# Mutating a nanobody against 2-dehydro-3-deoxy-D-gluconate 5-dehydrogenase

A lysine at the end of a loop, just ahead of a strand, marks the site on this target, 2-dehydro-3-deoxy-D-gluconate 5-dehydrogenase from Alphaproteobacteria. The binder is a nanobody of 121 residues. Every structure and every verdict on binding here comes from computation, not measurement.

Target sequence: MTYPAFDLTGKTALVTGGNSGIGLGMAEALARADADICIWGTNEQKNSLASEKLTRHGIKVLALQCDVAVETAVEDAFAKTLDALGQVDAWFCQCRCRRVGQVLR

Starting nanobody: QVQLVESGGGLVQAGGSLRLSCAASGFTVSDIYSHWYRQAPGKEREWVAAIRPRGGSTHYADSVKGRFTISRDNAKNTVYLQMNSLKPEDTAVYYCNVFENHPYYGGESYWGQGTQVTVSS

This is the structural model for those sequences.
Amino acid sequence: MTYPAFDLTGKTALVTGGNSGIGLGMAEALARADADICIWGTNEQKNSLASEKLTRHGIKVLALQCDVAVETAVEDAFAKTLDALGQVDAWFCQCRCRRVGQVLR
Amino acid sequence: QVQLVESGGGLVQAGGSLRLSCAASGFTVSDIYSHWYRQAPGKEREWVAAIRPRGGSTHYADSVKGRFTISRDNAKNTVYLQMNSLKPEDTAVYYCNVFENHPYYGGESYWGQGTQVTVSS
């Protein structure tokens, strides 16, 4: 047993760059709190491995290939996220460290 | 193939009750995540209730707690939403949703066609 989970049941979190590193760690912490998770990443193999890890927490997991630098890809991925998970309650963007001053839309 | 058929909607007076049903085929409702969502005219779809596979734990949006109850009948492979003390604000199309995880390919979501609930004042 680690920490007691905060109860985020019924909430959906989107984590860009959530297929590895800090993003995956954040996604796992949210999943331990029972949030449903969508991750976006460019590498499908990393997406698949992250999805496997996240589903072990007993929550809904969606993993999408998305290059957040491409506006149309972001629009398409967000539409797919809403269609599959019904809502997005929180966005966690890890691309901020790579793009100083980028504003998420 | 997965099919979801909602039923039980209709017109009801404020303070009344309805029971919605979501009959499922192509999977076992006790093994997957089941939800009810609703969408009122001009509003975004909102989550209403969930029942988890294991243990059958149930969860509700604040707006419906104490009035709505989600349940399932494994023998009939059906998920229910019992709606009591209905208010005009509950007027919406109600959707059944199921979600199946696929560890290496991401999850899949399936939606029913929806059933209209109209609560008159």
């Amino acid at each position: 047993m680690t920490y007691p989970a905060f109860d985020l049941t019924g909430k959906t979190a989107l984590v860009t760059g959530g297929n590895s590193g800090i993003g995956l760690g954040m996604a796992e912490a949210l999943a331990r709190a029972d949030a449903d998770i969508c991750i976006w990443g460019t590498n499908e193999q990393k997406n698949s491995l992250a999805s496997e890890k996240l589903t072990r927490h007993g929550i809904k997991v969606l993993a999408l290939q998305c290059d957040v630098a491409v506006e149309t890809a972001v629009e398409d991925a967000f539409a797919k996220t809403l269609d599959a998970l019904g809502q997005v309650d929180a966005w966690f963007c890890q691309c901020r460290c790579r793009r100083v001053g980028q504003v998420l839309r | 193939q997965v099919q979801l058929v909602e039923s039980g909607g209709g017109l009801v007076q404020a303070g009344g009750s309805l029971r919605l049903s979501c009959a499922a085929s192509g999977f076992t409702v006790s093994d997957i995540y089941s939800h009810w969502y609703r969408q009122a005219p001009g509003k975004e779809r909102e989550w209403v209730a969930a029942i988890r596979p294991r243990g059958g734990s149930t969860h509700y949006a604040d707006s419906v707690k104490g009035r709505f109850t989600i349940s399932r009948d494994n023998a009939k492979n059906t998920v229910y939403l019992q709606m009591n003390s209905l208010k005009p604000e509950d007027t919406a199309v109600y959707y059944c949703n199921v979600f199946e995880n696929h560890p290496y390919y991401g999850g899949e979501s399936y939606w029913g066609q929806g059933t209209q609930v109209t609560v008159s004042s």

Residues are numbered sequentially along each chain, not by an antibody scheme. At the start, the binder's CDR1 meets that lysine, target Lys60, while CDR2 lies by Thr9 and Asp34. CDR3 follows the helix from Ser48 to Thr55 and the strand at Val61, and framework residues reach Asp83 through Gln87. Each step mutates the working design, the best one so far.

Step 1. R52T, in CDR2, is expected to give a far weaker binder and is dropped. Binder Arg52 rests against target Asp34 and hydrogen-bonds to the Gly58 backbone. With threonine, the nanobody cannot be placed reliably. The short side chain probably cannot reach those partners.

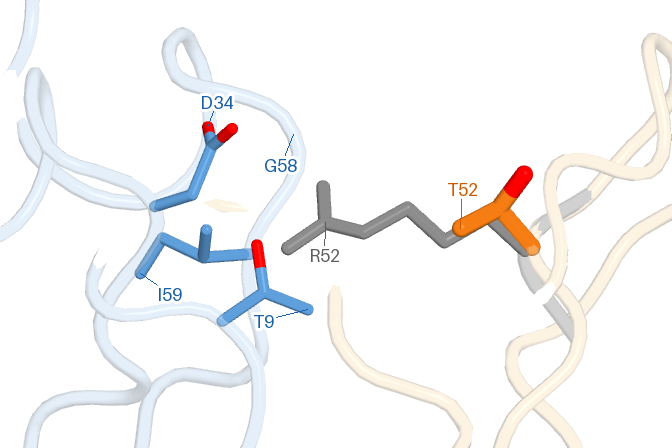
R52T laid onto the earlier design's pose near target Asp34 and Gly58, with the old side chain gray, the new one orange and target residues blue. Each close-up shows one of several predicted models, with close polar atoms joined by dashes; the discussion ignores those that don't recur across predictions.

Step 2. With H35D, in CDR1, a far stronger binder is expected, and this becomes the working design. Histidine touches and hydrogen-bonds to target Lys60, whereas aspartate forms a salt bridge with it. Pairing opposite charges likely explains the gain. Elsewhere, binder Arg52 trades its Asp34 and Gly58 contacts for a salt bridge with target Asp36, and binder Tyr104 stops packing against Ser48.

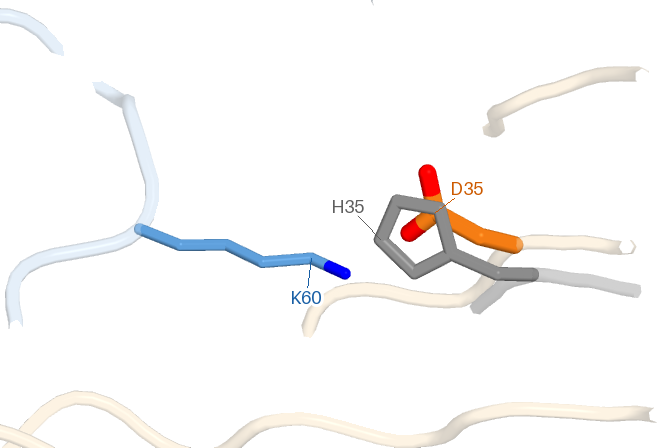
H35D beside target Lys60.

Step 3. D31N, also in CDR1, leaves predicted binding about the same and is not kept. Neither side chain makes a lasting target contact, so the charge here seems to matter little.

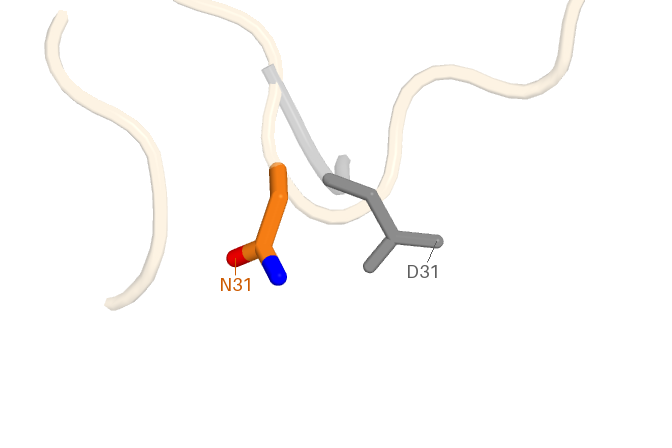
D31N, with no target residue close enough to draw.

Step 4. G106T, in CDR3, is expected to make a stronger binder and is carried forward. Glycine offers a backbone hydrogen bond to target Ser51. Threonine instead lies against target Ala63 and hydrogen-bonds to its backbone, which plausibly ties the loop more firmly to the strand.

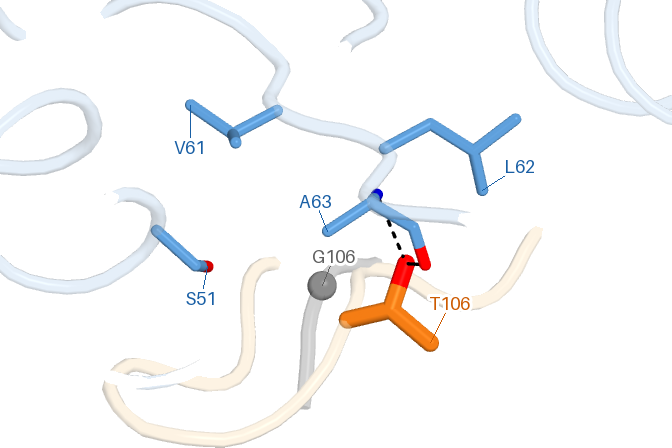
G106T with target Ser51 and Val61 through Ala63.

Step 5. The T106P variant is expected to be a weaker binder, so threonine stays. Proline only grazes target Leu62 and Ala63, and has no hydrogen-bond donor. The bond to Ala63 disappears, as does the backbone pairing of binder Gly107 with target Val61.

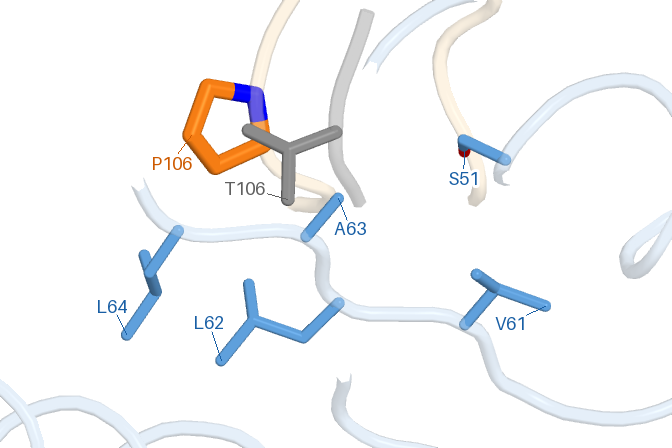
T106P along target Val61 through Leu64.

Step 6. F99L, in CDR3, yields a far weaker predicted binder and is set aside. Binder Phe99 covers target Lys60, Val61, Ala84 and Leu85, while the leucine variant has no dependable placement. The broad ring may be needed to fill this largely nonpolar patch between strand and helix.

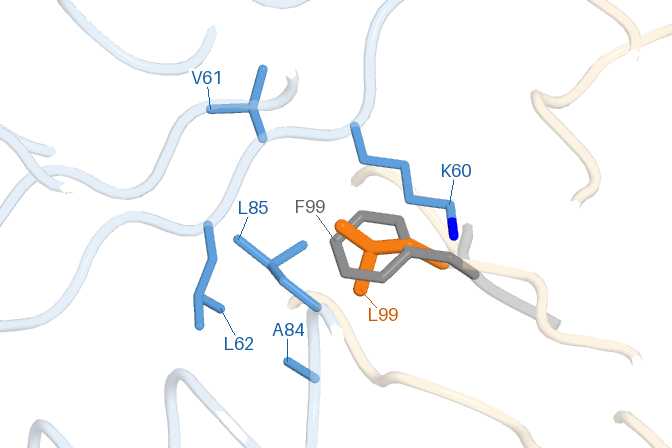
F99L among target Lys60, Val61, Ala84 and Leu85.

Step 7. After Y104E, in CDR3, the nanobody is expected to bind about as well, and tyrosine is retained. Both residues lean on target Glu52 and hydrogen-bond to Ser48 through their own backbone. Glutamate puts a like charge near Glu52 at no evident cost, suggesting that the side chain is secondary here.

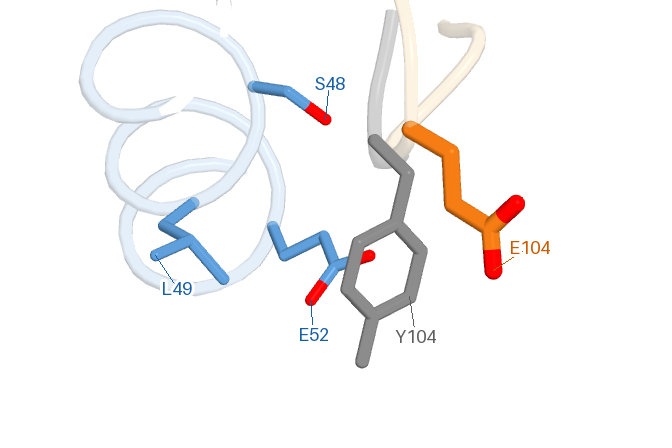
Y104E near target Ser48 and Glu52.

Step 8. A weaker binder is expected from T106A, which is discarded. Alanine just brushes target Leu62 and Ala63, losing threonine's hydrogen bond, and binder Gly107 again lets go of target Val61. Proline's rigidity is therefore unlikely to be the whole explanation for step 5.

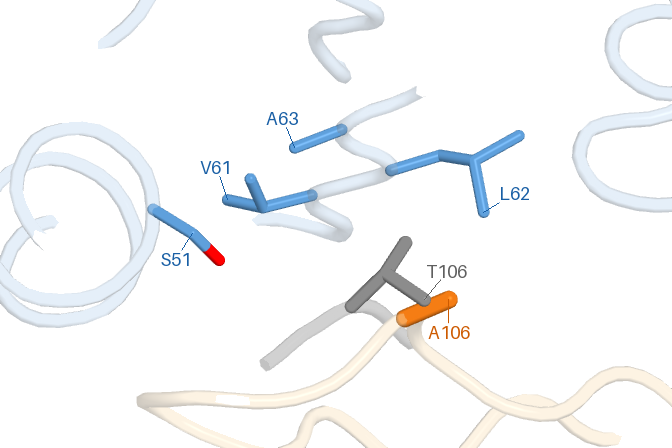
T106A beside target Val61, Leu62 and Ala63.

Step 9. N101S, in CDR3, is predicted to weaken the binder and is not adopted. Binder Asn101 sits against target Thr55 and hydrogen-bonds to the backbone of Ile59 and Val61. Serine, apparently too short for those bonds, scarcely reaches Thr55. Binder Thr106 also loses its packing against Ala63.

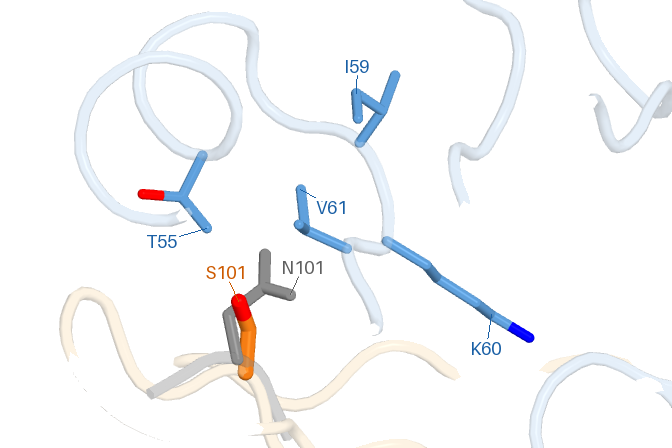
N101S with target Thr55, Ile59 and Val61.

Step 10. H59W, in CDR2, is expected to produce a weaker binder, and histidine remains. Both rings rest on target Thr9, so the contacts do not explain the difference.

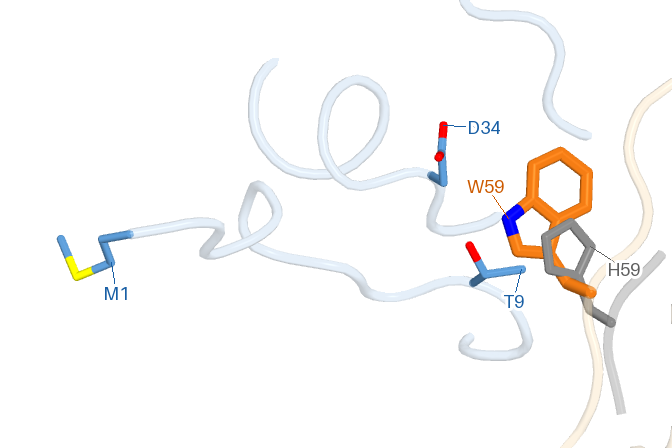
H59W near target Met1, Thr9 and Asp34.

Step 11. For R52E the expectation is a far weaker binder, and arginine is kept. In this model of the working design, binder Arg52 forms a salt bridge with target Asp34 and hydrogen-bonds to the backbone of Asp34 and Gly58. Glutamate gives no trustworthy complex. Charge repulsion may contribute, but neutral threonine also fares badly, so losing arginine's reach and positive charge is the likelier common cause.

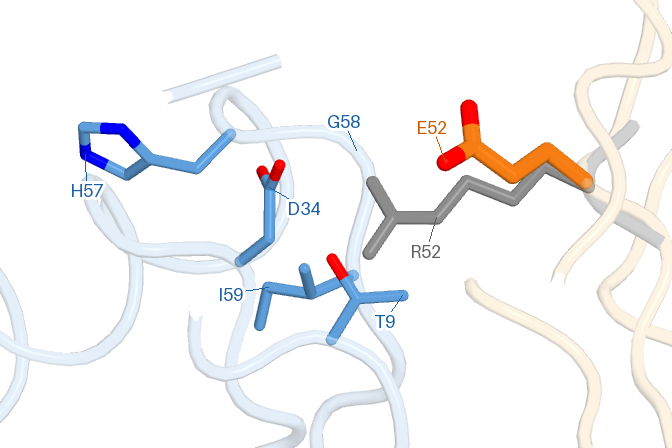
R52E laid onto the earlier design's pose, near target Asp34 and Gly58.

Step 12. N97G, at the base of CDR3, is expected to leave a far weaker binder and is dropped. Binder Asn97 hydrogen-bonds to target Lys60, whereas glycine holds no steady contact. The lysine loses a partner, and the added flexibility may also loosen the loop.

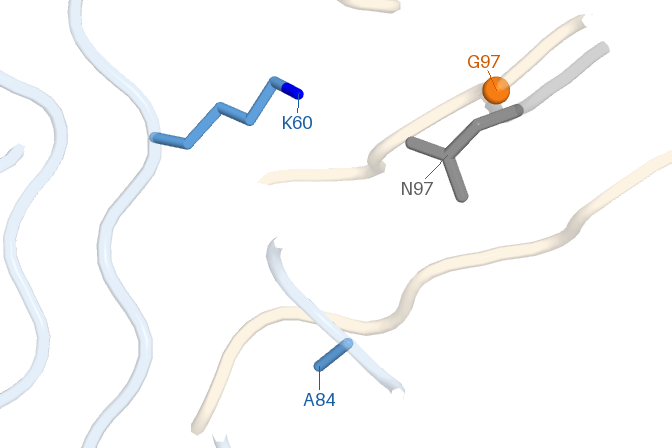
N97G with target Lys60 and Ala84.

Step 13. With T106I, the design is expected to be a far weaker binder, so the mutation is rejected. Isoleucine meets target Leu64 in place of Ala63, and binder Gly107 loses its bond to Val61. Isoleucine is branched like threonine but larger and without a hydroxyl, so it may push the loop out of position.

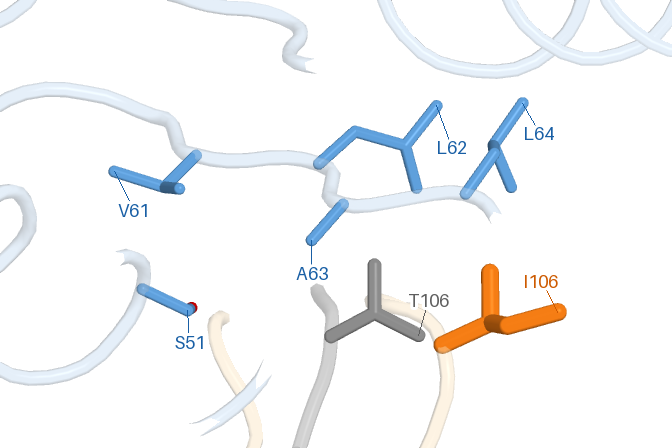
T106I along target Val61 through Leu64.

Step 14. Y33L, in CDR1, is expected to give a stronger binder and joins the working design. Tyrosine lies across target Gly58, Ile59 and Lys60, hydrogen-bonding to the backbone of Gly58 and Ile59. Leucine keeps only the packing against Ile59 and Lys60. Binder Tyr37 also loses its contact with target Gly86, and like charges draw close: binder Asp35 to target Asp36, and binder Arg52 to target Lys60. These changes do not readily explain the gain.

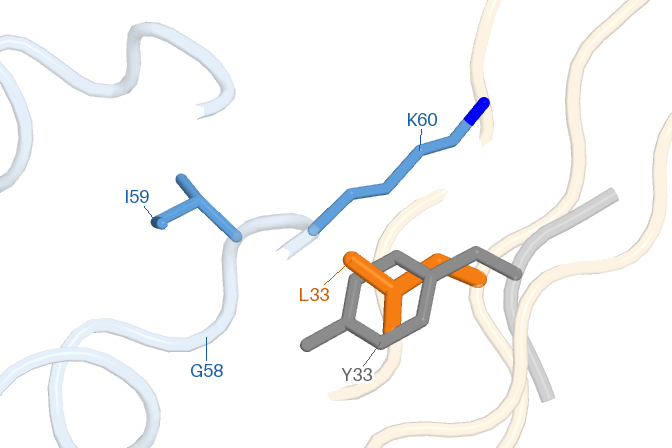
Y33L against target Gly58, Ile59 and Lys60.

Step 15. P53S, in CDR2, is expected to make an equally strong binder, or nearly so, and is not carried forward. Neither residue stays in contact with the target. Binder His59 gains a hydrogen bond to target Thr9, without apparent benefit.

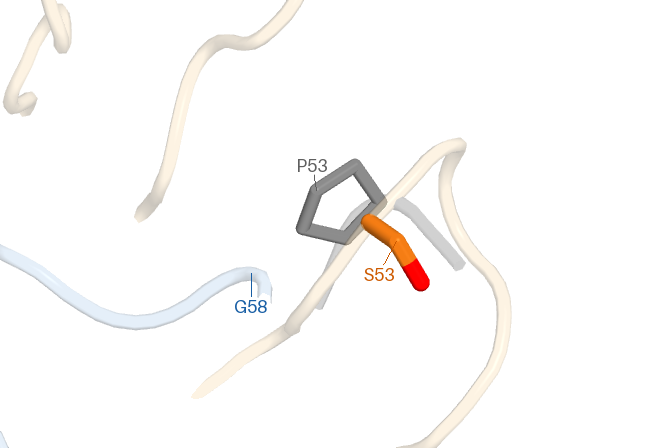
P53S near target Gly58.

Step 16. L33V makes for a far weaker predicted binder, so leucine stays. Valine still touches target Lys60 but no longer Ile59, suggesting that this position needs leucine's length. Elsewhere, binder Tyr37 gains a hydrogen bond to Lys60, binder Arg52 is no longer near that lysine, and binder Pro103 loses its backbone bond to target Ser51.

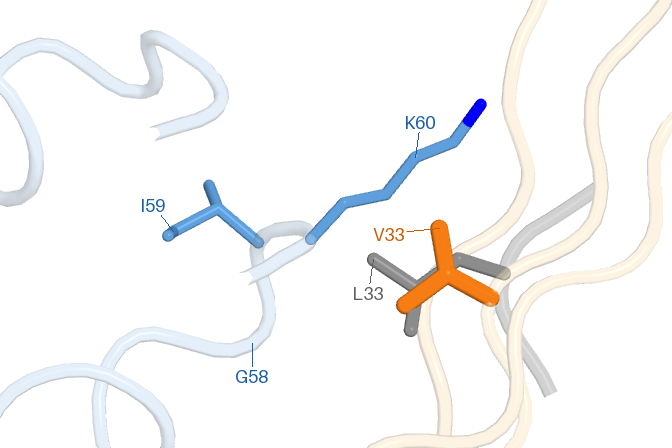
L33V with target Gly58, Ile59 and Lys60.

Step 17. T106P, now on the design carrying Leu33, is again expected to give a weaker binder and is left out. Threonine's hold on target Ala63 gives way to faint contact with Leu62 and Ala63. Backbone bonds from binder Gly107 to target Val61 and from binder Tyr105 to target Ser51 vanish. Separating binder Arg52 from target Lys60 evidently does not compensate.

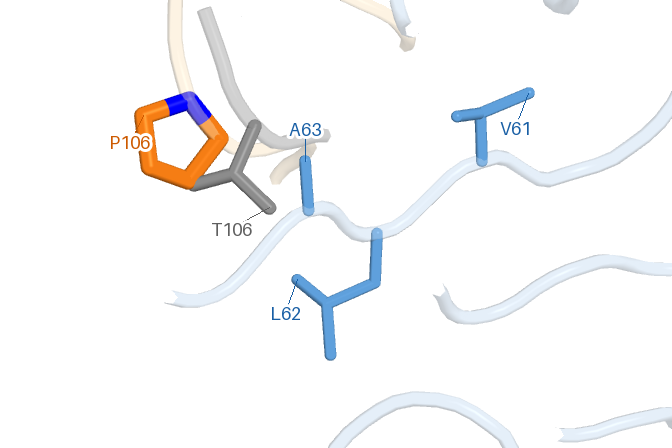
T106P beside target Val61, Leu62 and Ala63.

Step 18. The N97K variant is expected to be a far weaker binder and is discarded. Asparagine hydrogen-bonds to target Lys60, but with lysine no reliable complex emerges. A long, positive side chain probably crowds and repels Lys60 and, like glycine, cannot accept the bond that the amide does.

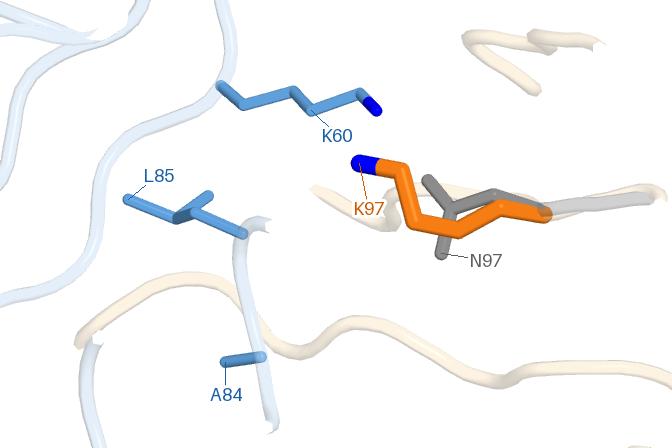
N97K laid onto the earlier design's pose, near target Lys60, Ala84 and Leu85.

Step 19. From N101Q comes a weaker predicted binder, and asparagine is retained. Glutamine keeps the contact with target Thr55 and the bond to the Val61 backbone, but misses Ile59. Binder Pro103 also loses its bond to Ser51 and its packing against Glu52. Since shorter serine misses Ile59 too, asparagine's length seems to suit the gap.

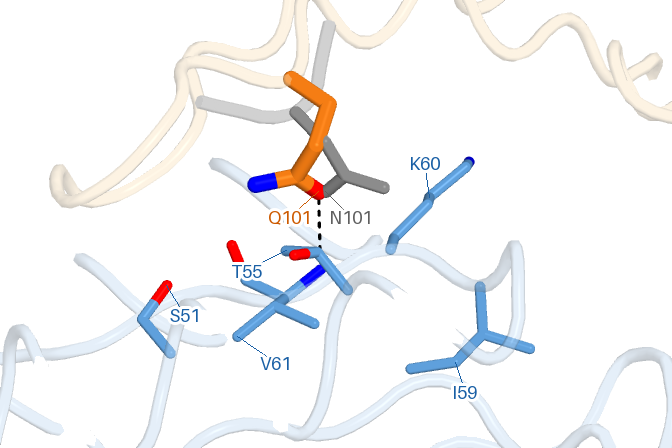
N101Q with target Thr55, Ile59 and Val61.

The best design overall is Y33L+H35D+G106T, which is expected to be a far stronger binder than the starting nanobody and has a confidently predicted interface.

Final sequence: QVQLVESGGGLVQAGGSLRLSCAASGFTVSDILSDWYRQAPGKEREWVAAIRPRGGSTHYADSVKGRFTISRDNAKNTVYLQMNSLKPEDTAVYYCNVFENHPYYTGESYWGQGTQVTVSS

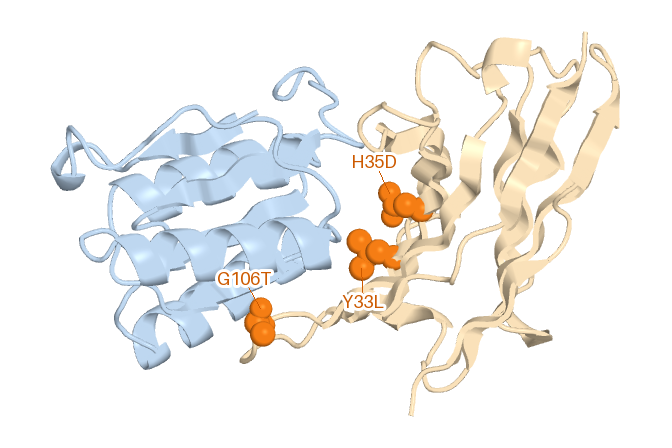
The final complex, with the target pale blue, the binder pale orange and the side chains of Y33L+H35D+G106T as orange spheres.

Against this target, the predictions favor a binder that surrounds Lys60. On the binder, that means aspartate at 35 for a salt bridge, asparagine at 97 for a hydrogen bond, and phenylalanine at 99 to cover the lysine together with target Val61 and Leu85. At 33, leucine is preferred to both the larger tyrosine and the shorter valine.

They also favor polar side chains sized to meet the target's backbone: binder Asn101 for Ile59 and Val61, and binder Thr106 for Ala63, with binder Gly107 still paired to Val61. Binder position 52 calls for a long, positive arginine facing target Asp34 and Asp36.

Binder positions 31, 53 and 104 tolerate the mutations tried. The predictions argue against threonine or glutamate at 52, glycine or lysine at 97, leucine at 99, tryptophan at 59, a change of length at 101, and a nonpolar replacement for Thr106.